# Substitutions in a minibinder against *Helicobacter pylori* jhp_0960

The target was the UPF0150 protein jhp_0960 from *Helicobacter pylori*.

Target sequence: MLINAVIEKDENGYFAFVPFLKGCVSQGKSYEEALRNIKEAIELYLGDLEADELAFLSKKNSVIAPIEIAFA

Starting binder sequence: SLSFEEALAKAEEVIAEMIDAIFAGGISEEEAEEKIEELYEALLELLRNEPKSEGETRAIAKVPLLLLTKAGSKERAERGGKEAMAHLVNN

A model of the two together, with the target as the first chain:
């Protein structure tokens, strides 16, 4: 099962979240740390979902598409 | 409503208590479970108008402890807790 996470960087570190999983978040001082932590958070999160919820997630098809816009 | 504002305040208080416990010497498994349950109850009220199962709400309630224990410092834990709540509320 593939699940997309978003990792945001600011001057203080990295914050990660999973758009499909409300409240599934992590942080880290590096990209790699945030990535490891969001994986662990996803595994914890999925452990409380019912079988039908897991089946629904495993059937989702999604992509993250970069959109270029001409804005300042 | 007052119920939303009270639930938000409760959730933020539980997260602050988790941070204090973690950085005062560690949080026991029993205390962690107690705080997760308190957070779960607040989330039932905070998210009552959202289509969430009890399983999903339980899952949401477990994430902050993991995030806070991995923060590495009290300052990062406090910042991470605020970011976690902001993402939860703004969706």
């Amino acid at each position: 099962m593939l699940i997309n996470a978003v990792i945001e960087k600011d001057e203080n570190g990295y914050f990660a979240f999973v758009p499909f999983l409300k409240g599934c978040v992590s942080q880290g001082k590096s990209y790699e740390e945030a990535l490891r932590n969001i994986k662990e958070a996803i595994e914890l999160y999925l452990g409380d979902l019912e079988a039908d919820e897991l089946a629904f997630l495993s059937k989702k098809n999604s992509v993250i598409a970069p959109i270029e816009i001409a804005f300042a | 409503s007052l119920s939303f504002e009270e639930a938000l305040a409760k959730a933020e208080e539980v997260i602050a208590e988790m941070i204090d416990a973690i950085f005062a010497g560690g949080i026991s498994e029993e205390e962690a479970e107690e705080k997760i349950e308190e957070l779960y109850e607040a989330l039932l009220e905070l998210l009552r108008n959202e289509p969430k199962s009890e399983g999903e709400t339980r899952a949401i309630a477990k994430v902050p402890l993991l995030l806070l224990t991995k923060a590495g410092s009290k300052e990062r834990a406090e910042r991470g807790g605020k970011e976690a709540m902001a993402h939860l509320v703004n969706n």

None of these binders was made or tested, and all structures and binding effects were computed.

## The helical face and the loop before helix 3

The first mutant changed binder Pro64 to Tyr in helix 3 and Glu83 to Lys in helix 4, and in the model it greatly impaired binding relative to the starting design, the initial baseline. Pro64 had made no steady target contact, while Glu83 had rested on target Phe15, near the like charge of target Asp10. The mutant could not be placed with confidence, so no new contacts were available to explain the loss.

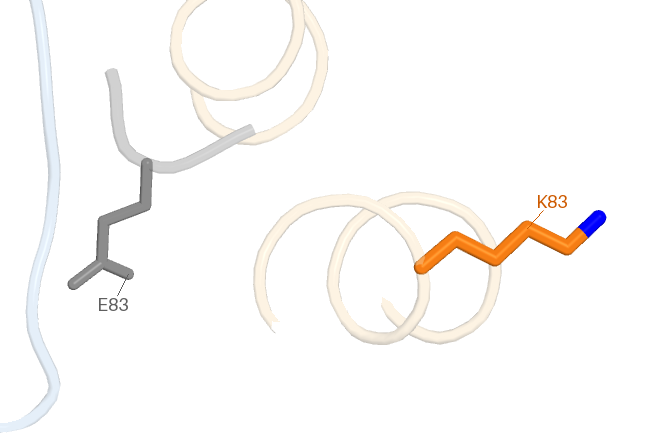
Binder Glu83 to Lys, with the old binder laid onto the new pose; in close-ups the old side chain is gray, the new one orange and any target residues blue. Here and below, any dashes link polar atoms that lie close in one sampled model; the text follows the consensus of the predictions, so the two can differ.

With binder Glu56 to Gln in helix 3 and Ala77 to Gly in helix 4, predicted affinity fell sharply. Glu56 had lain against target Leu49, close to target Glu53, and Ala77 had grazed target Gln27. No reliable pose emerged. Any relief of charge repulsion was apparently insufficient, and glycine may have loosened its helix.

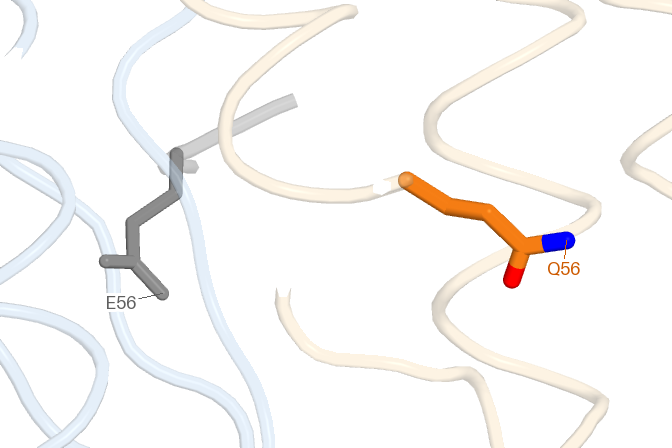
Binder Glu56 to Gln, with the old binder superimposed on the new pose.

Binding was next assessed for binder Lys62 to His with His87 to Leu, a mutant predicted to bind far less strongly than the baseline. In helix 3, Lys62 had contacted target Leu44 and formed a salt bridge with target Asp48; in helix 4, His87 had met target Phe15 and Phe17. The new pose was uncertain, though a shorter, mostly neutral histidine would be unlikely to preserve the salt bridge.

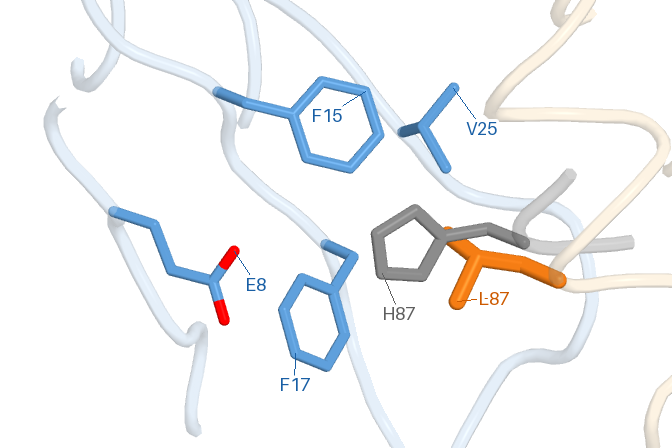
Binder His87 to Leu, with target Glu8, Phe15, Phe17 and Val25.

Modeling binder Glu50 to Lys, in the loop before helix 3, together with Glu83 to Lys suggested enhanced binding. Lys83 stayed against target Phe15 and formed salt bridges with target Glu8 and Asp10, turning repulsion into attraction. Position 50 did the reverse, exchanging a salt bridge with target Lys22 for a like-charge approach. The gain at the acidic patch plausibly outweighed that cost, although neither substitution was examined alone. Both entered the baseline.

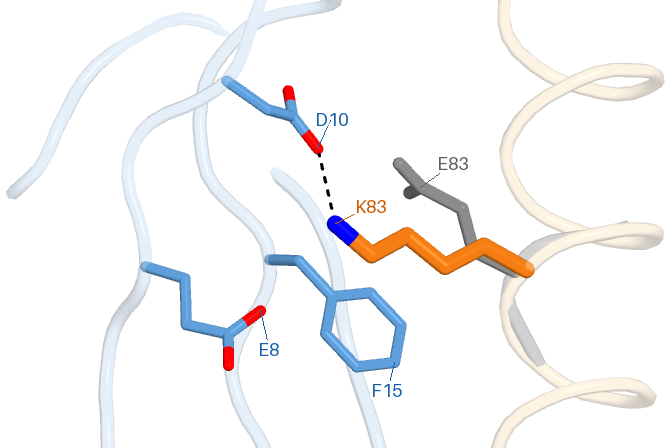
Binder Glu83 to Lys, with target Glu8, Asp10 and Phe15.

With binder Glu56 to Ile and Leu88 to Trp, computed affinity dropped far below this new baseline. Glu56 had sat near target Glu53, while Leu88, in helix 4, had held target Lys22 through packing and a backbone hydrogen bond. Tryptophan may have been too bulky there, but the model gave no dependable arrangement in which to check this.

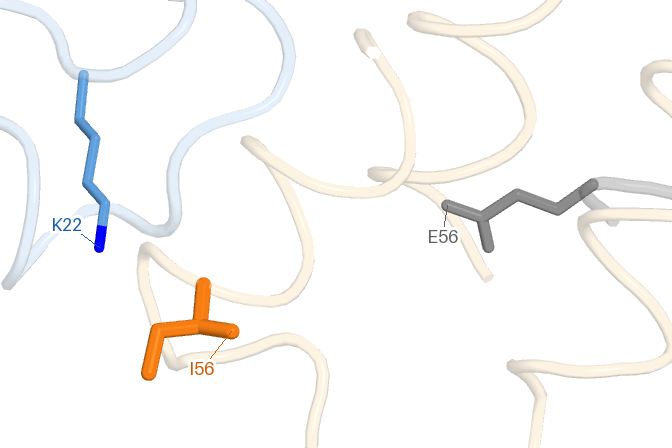
Binder Glu56 to Ile, with target Lys22 and the old binder laid onto the new pose.

The mutant combining binder Glu54 to Lys and Arg76 to Glu was predicted to bind about as strongly as the baseline, and was not retained. Position 54, in helix 3, had no steady target contact in either form. Arg76, in helix 4, had hydrogen-bonded to the backbone of target Asn12 and Gly28 and leaned on target Lys29. Glutamate kept only a backbone hydrogen bond to target Gln27, and binder Arg79 lost its hydrogen bond to target Asn12, suggesting that the lost contacts offered little net benefit.

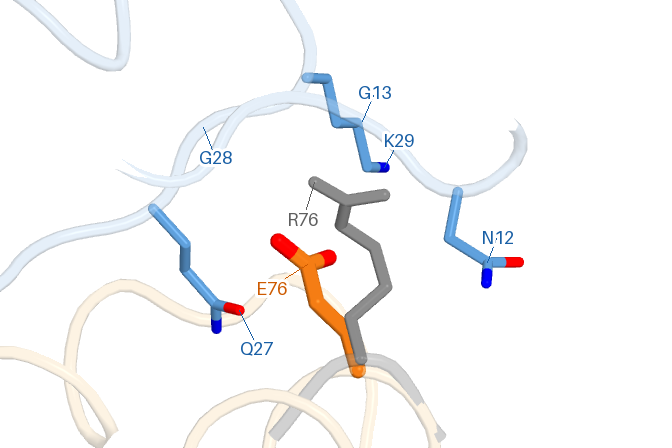
Binder Arg76 to Glu, with target Asn12, Gln27, Gly28 and Lys29.

## The nonpolar side of helix 3 and its surroundings

The next model contained binder Glu56 to Asn and Ile60 to Phe, which appeared to impair binding severely. Glu56 had neighbored target Glu53, and Ile60 had fitted against target Lys22, Gly23 and Tyr45. A rigid aromatic ring may not have suited that space, but the pose was unresolved and either substitution could have been responsible.

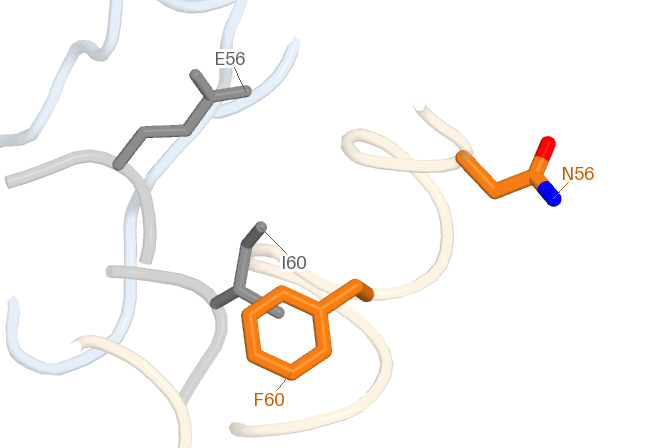
Binder Glu56 to Asn and Ile60 to Phe, with the old binder overlaid on the new pose.

With binder Ile60 to Met and Leu66 to Thr, predicted affinity fell steeply, and no trustworthy complex was obtained. Leu66 had covered Glu40, Ala41 and Leu44 on a target helix. A small, polar threonine would probably cover them less well, while flexible methionine might not reproduce the fit of isoleucine against target Tyr45.

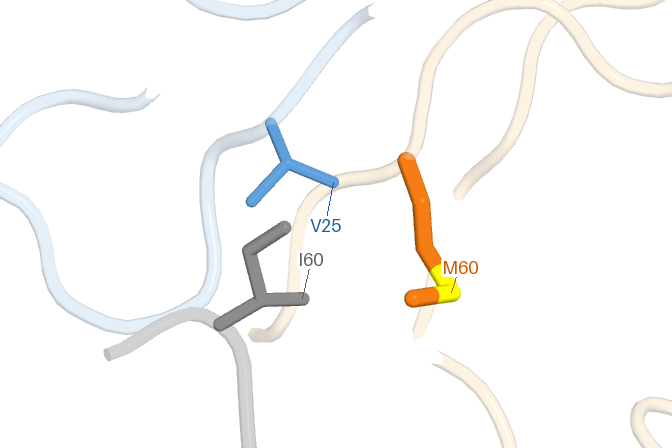
Binder Ile60 to Met, with target Val25 and the old binder laid onto the new pose.

When binder Leu67 to Ala and Ala71 to Gln were assessed, the mutant was predicted to bind much more weakly than the baseline. Leu67 had spanned Val25, Ser26 and Gln27 on a target strand, whereas Ala71, in the loop after helix 3, had only brushed target Gln27 and Lys29. The binder's placement became doubtful, perhaps through lost strand packing or crowding at the loop.

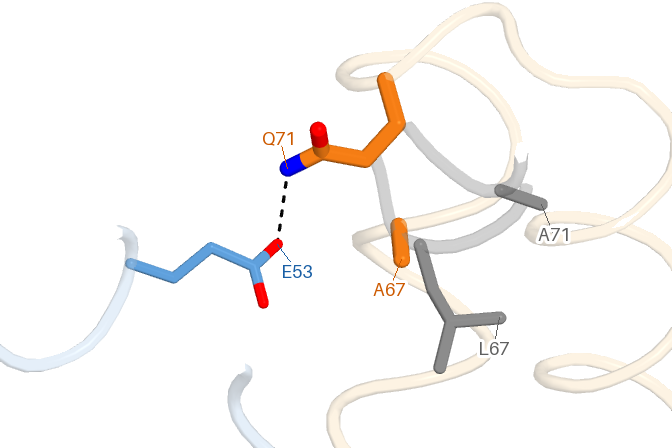
Binder Leu67 to Ala and Ala71 to Gln, with target Glu53 and the old binder laid onto the new pose.

Binder Ala71 to Gly was modeled with Asn91 to Tyr at the C terminus, and the pair appeared to weaken binding greatly. Asn91 had scarcely reached target Lys22; tyrosine packed against it and target Pro19, hydrogen-bonding to the Pro19 backbone. Gly71 kept only a light touch on target Gln27. Nearby, binder Leu67 replaced Arg76 in making a backbone hydrogen bond to Gln27, and Arg76 stopped packing against target Lys29. These mixed changes did not explain so large a loss.

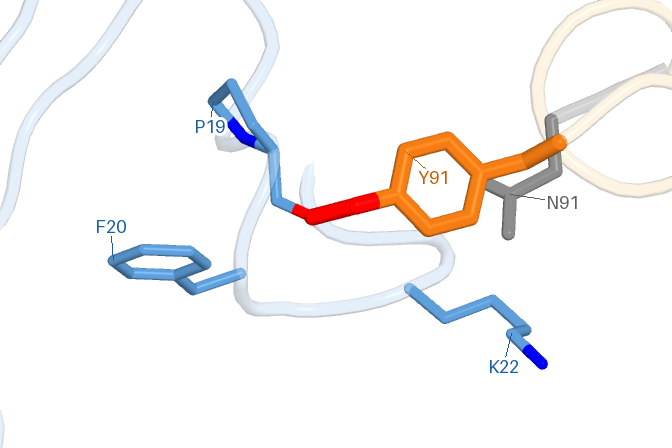
Binder Asn91 to Tyr, with target Pro19, Phe20 and Lys22.

With binder Ala71 to Ser and Gly80 to His, the latter in helix 4, computed affinity was far lower. Both original residues were small and lay just within reach of target Gln27. Larger side chains may have crowded that strand, although there was no confident structure to confirm it.

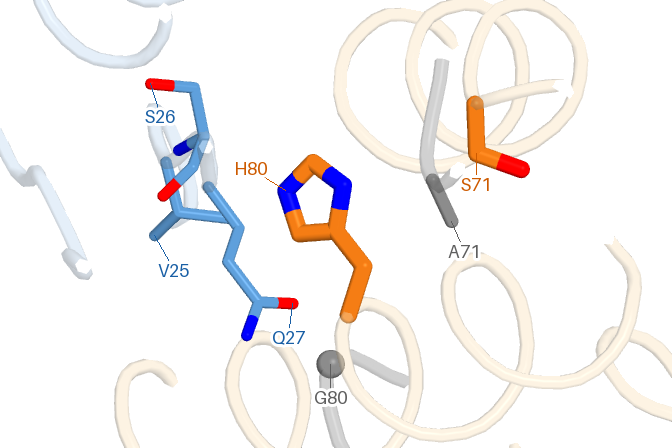
Binder Gly80 to His and Ala71 to Ser, with target Val25, Ser26 and Gln27.

## Helix 4 and the edges of the interface

The mutant carrying binder Leu8 to Lys and Arg76 to Glu was predicted to bind about as well as the baseline, which was kept. Position 8, in helix 1, made no steady target contact before or after. Glu76 again retained only the backbone hydrogen bond to target Gln27, and binder Arg79 lost its bond to target Asn12. New packing of binder Glu56 on target Tyr45 and binder Val63 on target Cys24 brought no evident net gain.

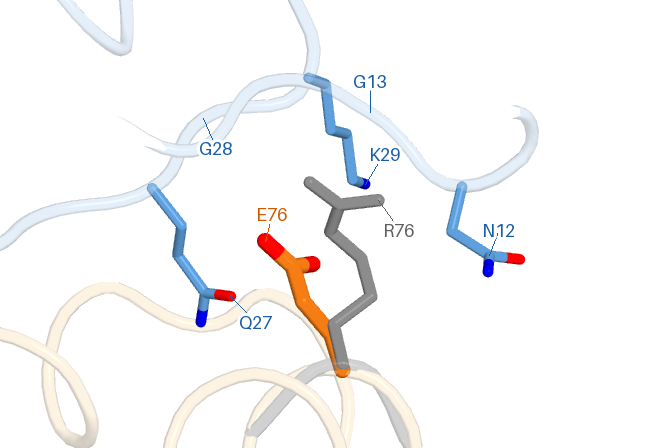
Binder Arg76 to Glu, with target Asn12, Gly13, Gln27, Gly28 and Lys29.

What was modeled next was binder Lys52 to Val with Arg76 to Glu, and it appeared to enhance binding. Lys52, in the loop before helix 3, had no steady target contact in the baseline, whereas valine settled against target Lys22, presumably along its aliphatic stem. Glu76 gave up arginine's hydrogen bonds to target Asn12 and Gly28 but formed a salt bridge with target Lys29, despite approaching target Glu33. The earlier neutral results with Glu76 pointed toward valine as the useful change, without isolating it. Both substitutions were carried forward.

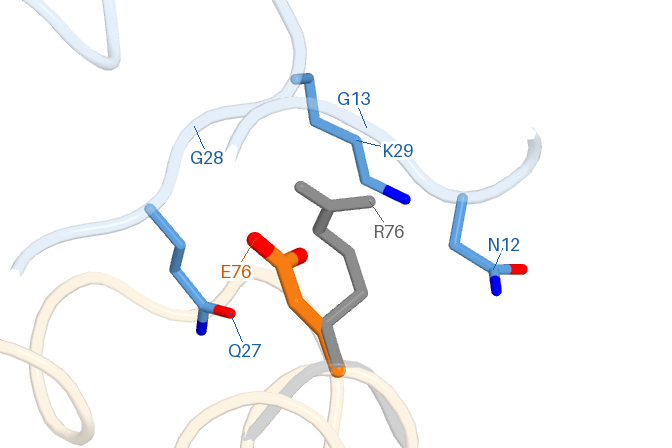
Binder Arg76 to Glu, shown with target Asn12, Gln27, Gly28 and Lys29.

With binder Arg79 to Tyr and His87 to Asn, predicted affinity stayed about where it was, and neither was adopted. Tyr79 preserved the contact with target Asn12 and added packing and a hydrogen bond to target Asp10. Asn87 kept target Phe15 but exchanged Phe17 for Val25. Binder Lys83 switched its salt bridge from target Asp10 to Glu8, and binder Glu76 lost its backbone bond to target Gln27, so gains and losses may have canceled.

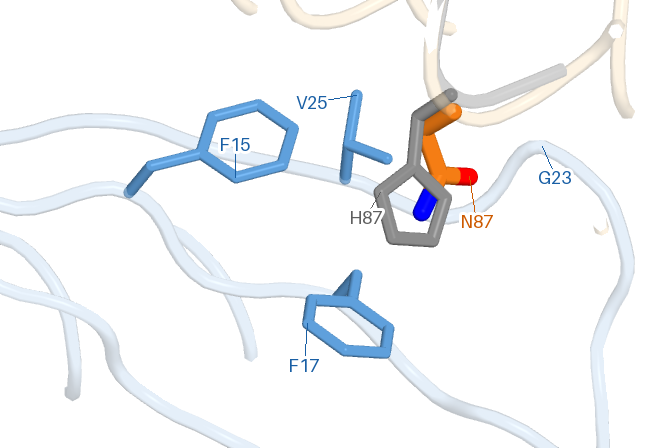
Binder His87 to Asn, with target Phe15, Phe17, Gly23 and Val25.

Assessed alone, binder Arg79 to Ser gave a mutant expected to bind about as strongly as the baseline. Arginine had rested against target Asn12, which serine hardly reached, implying that this contact contributed little. The baseline kept Arg79.

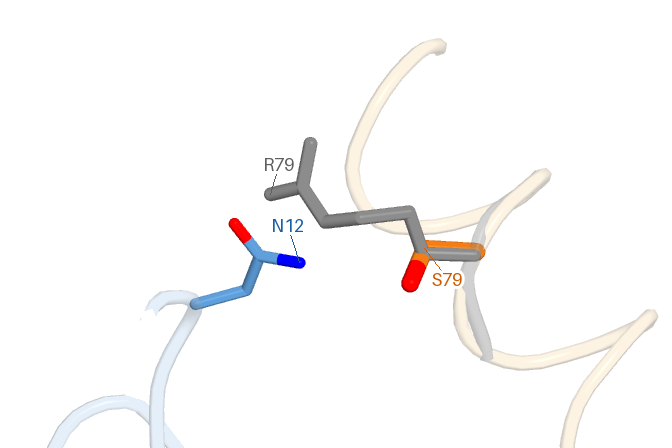
Binder Arg79 to Ser, with target Asn12.

## The surface around target Val25 and Tyr45

Binder Pro64 to Tyr was then modeled alone, and it appeared to enhance binding slightly. Where proline had made no steady contact, tyrosine lay against target Val25. Binder Val63 gained packing on target Ala41 and Tyr45, and binder Glu56 on Tyr45, although binder Glu76 lost its backbone bond to target Gln27. Added nonpolar contact and a more regular helix 3 may have helped, and Tyr64 joined the baseline. Any benefit seemed to depend on context, since the first mutant had also carried Tyr64 and Lys83, but with the original residues at positions 50, 52 and 76.

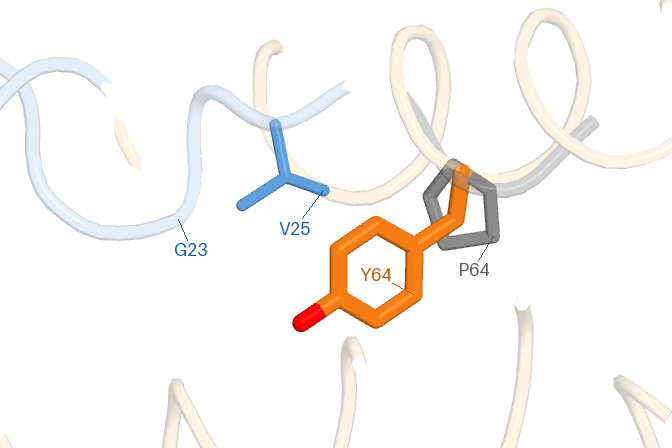
Binder Pro64 to Tyr, with target Gly23 and Val25.

With binder Gly80 to Val and His87 to Tyr, computed affinity was essentially unchanged, and the baseline stood. Valine packed against target Gln27, which glycine had only skimmed, and Tyr87 kept target Phe17 while trading Phe15 for Val25. Other gains included a salt bridge from binder Lys83 to target Glu8, but binder Leu67 lost contact with Val25, so the interface seemed to have been rearranged without net benefit.

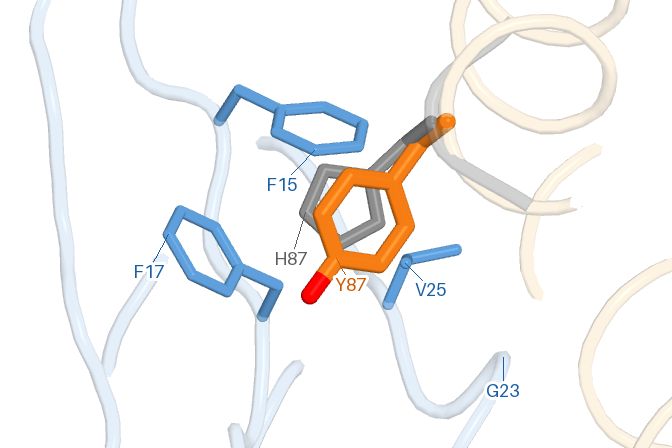
Binder His87 to Tyr, with target Phe15, Phe17, Gly23 and Val25.

For binder Ala59 to Phe with Glu76 to Gln, the prediction was far weaker binding than the baseline. In helix 3, Phe59 kept alanine's contact with target Tyr45 and also reached target Asp48. Gln76 packed against target Gln27 and Lys29, which Glu76 had by then only grazed. However, binder Ser53 lost its hydrogen bond to target Glu53, and binder Glu56 its packing on target Tyr45 and Leu49. The larger ring may have pushed the start of helix 3 away, though the two substitutions were not separated.

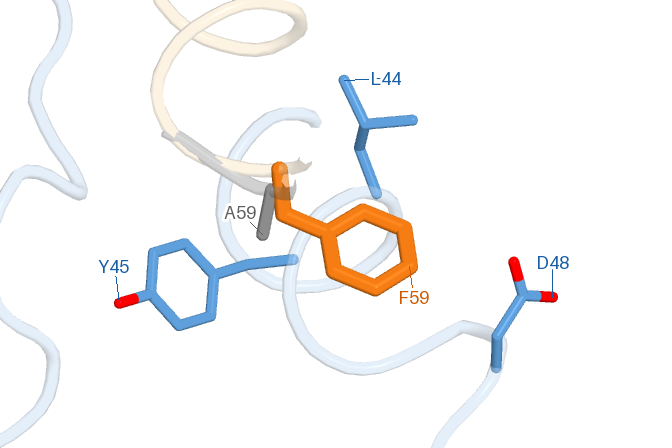
Binder Ala59 to Phe, with target Leu44, Tyr45 and Asp48.

## The interface as a whole

The best design combined Glu50 to Lys, Lys52 to Val, Pro64 to Tyr, Arg76 to Glu and Glu83 to Lys. It had a confidently modeled interface and was predicted to bind far more strongly than the starting design.

Final binder sequence: SLSFEEALAKAEEVIAEMIDAIFAGGISEEEAEEKIEELYEALLELLRNKPVSEGETRAIAKVYLLLLTKAGSKEEAERGGKKAMAHLVNN

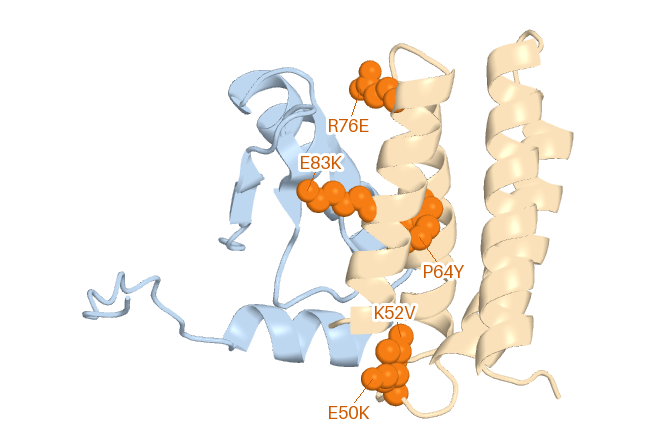
The final complex, with the target pale blue, the binder pale orange and side chains that differ from the start as orange spheres.

The predictions favored a nonpolar face on binder helix 3, with small Ala59, aliphatic Ile60, Val63, Leu66 and Leu67, and aromatic Tyr64 covering the target surface around Val25, Ala41, Leu44 and Tyr45. Around it, they favored positive side chains opposite acids: binder Lys62, Lys70 and Lys83 paired with target Asp48, Glu40 and Asp10, respectively. Nonpolar binder Val52 and Leu88 lay against target Lys22, and binder Ser53 hydrogen-bonded to target Glu53. Binder position 79 was tolerant, and His87, over target Phe15 and Phe17, could give way to asparagine or tyrosine in the pairs examined.

The predictions disfavored mutants that added aromatic bulk at binder positions 59, 60 or 88, shortened Leu66 or Leu67, or replaced Glu56, Lys62 or Ala71. All of these came as paired substitutions, so they mark changes to approach with caution rather than individually established causes.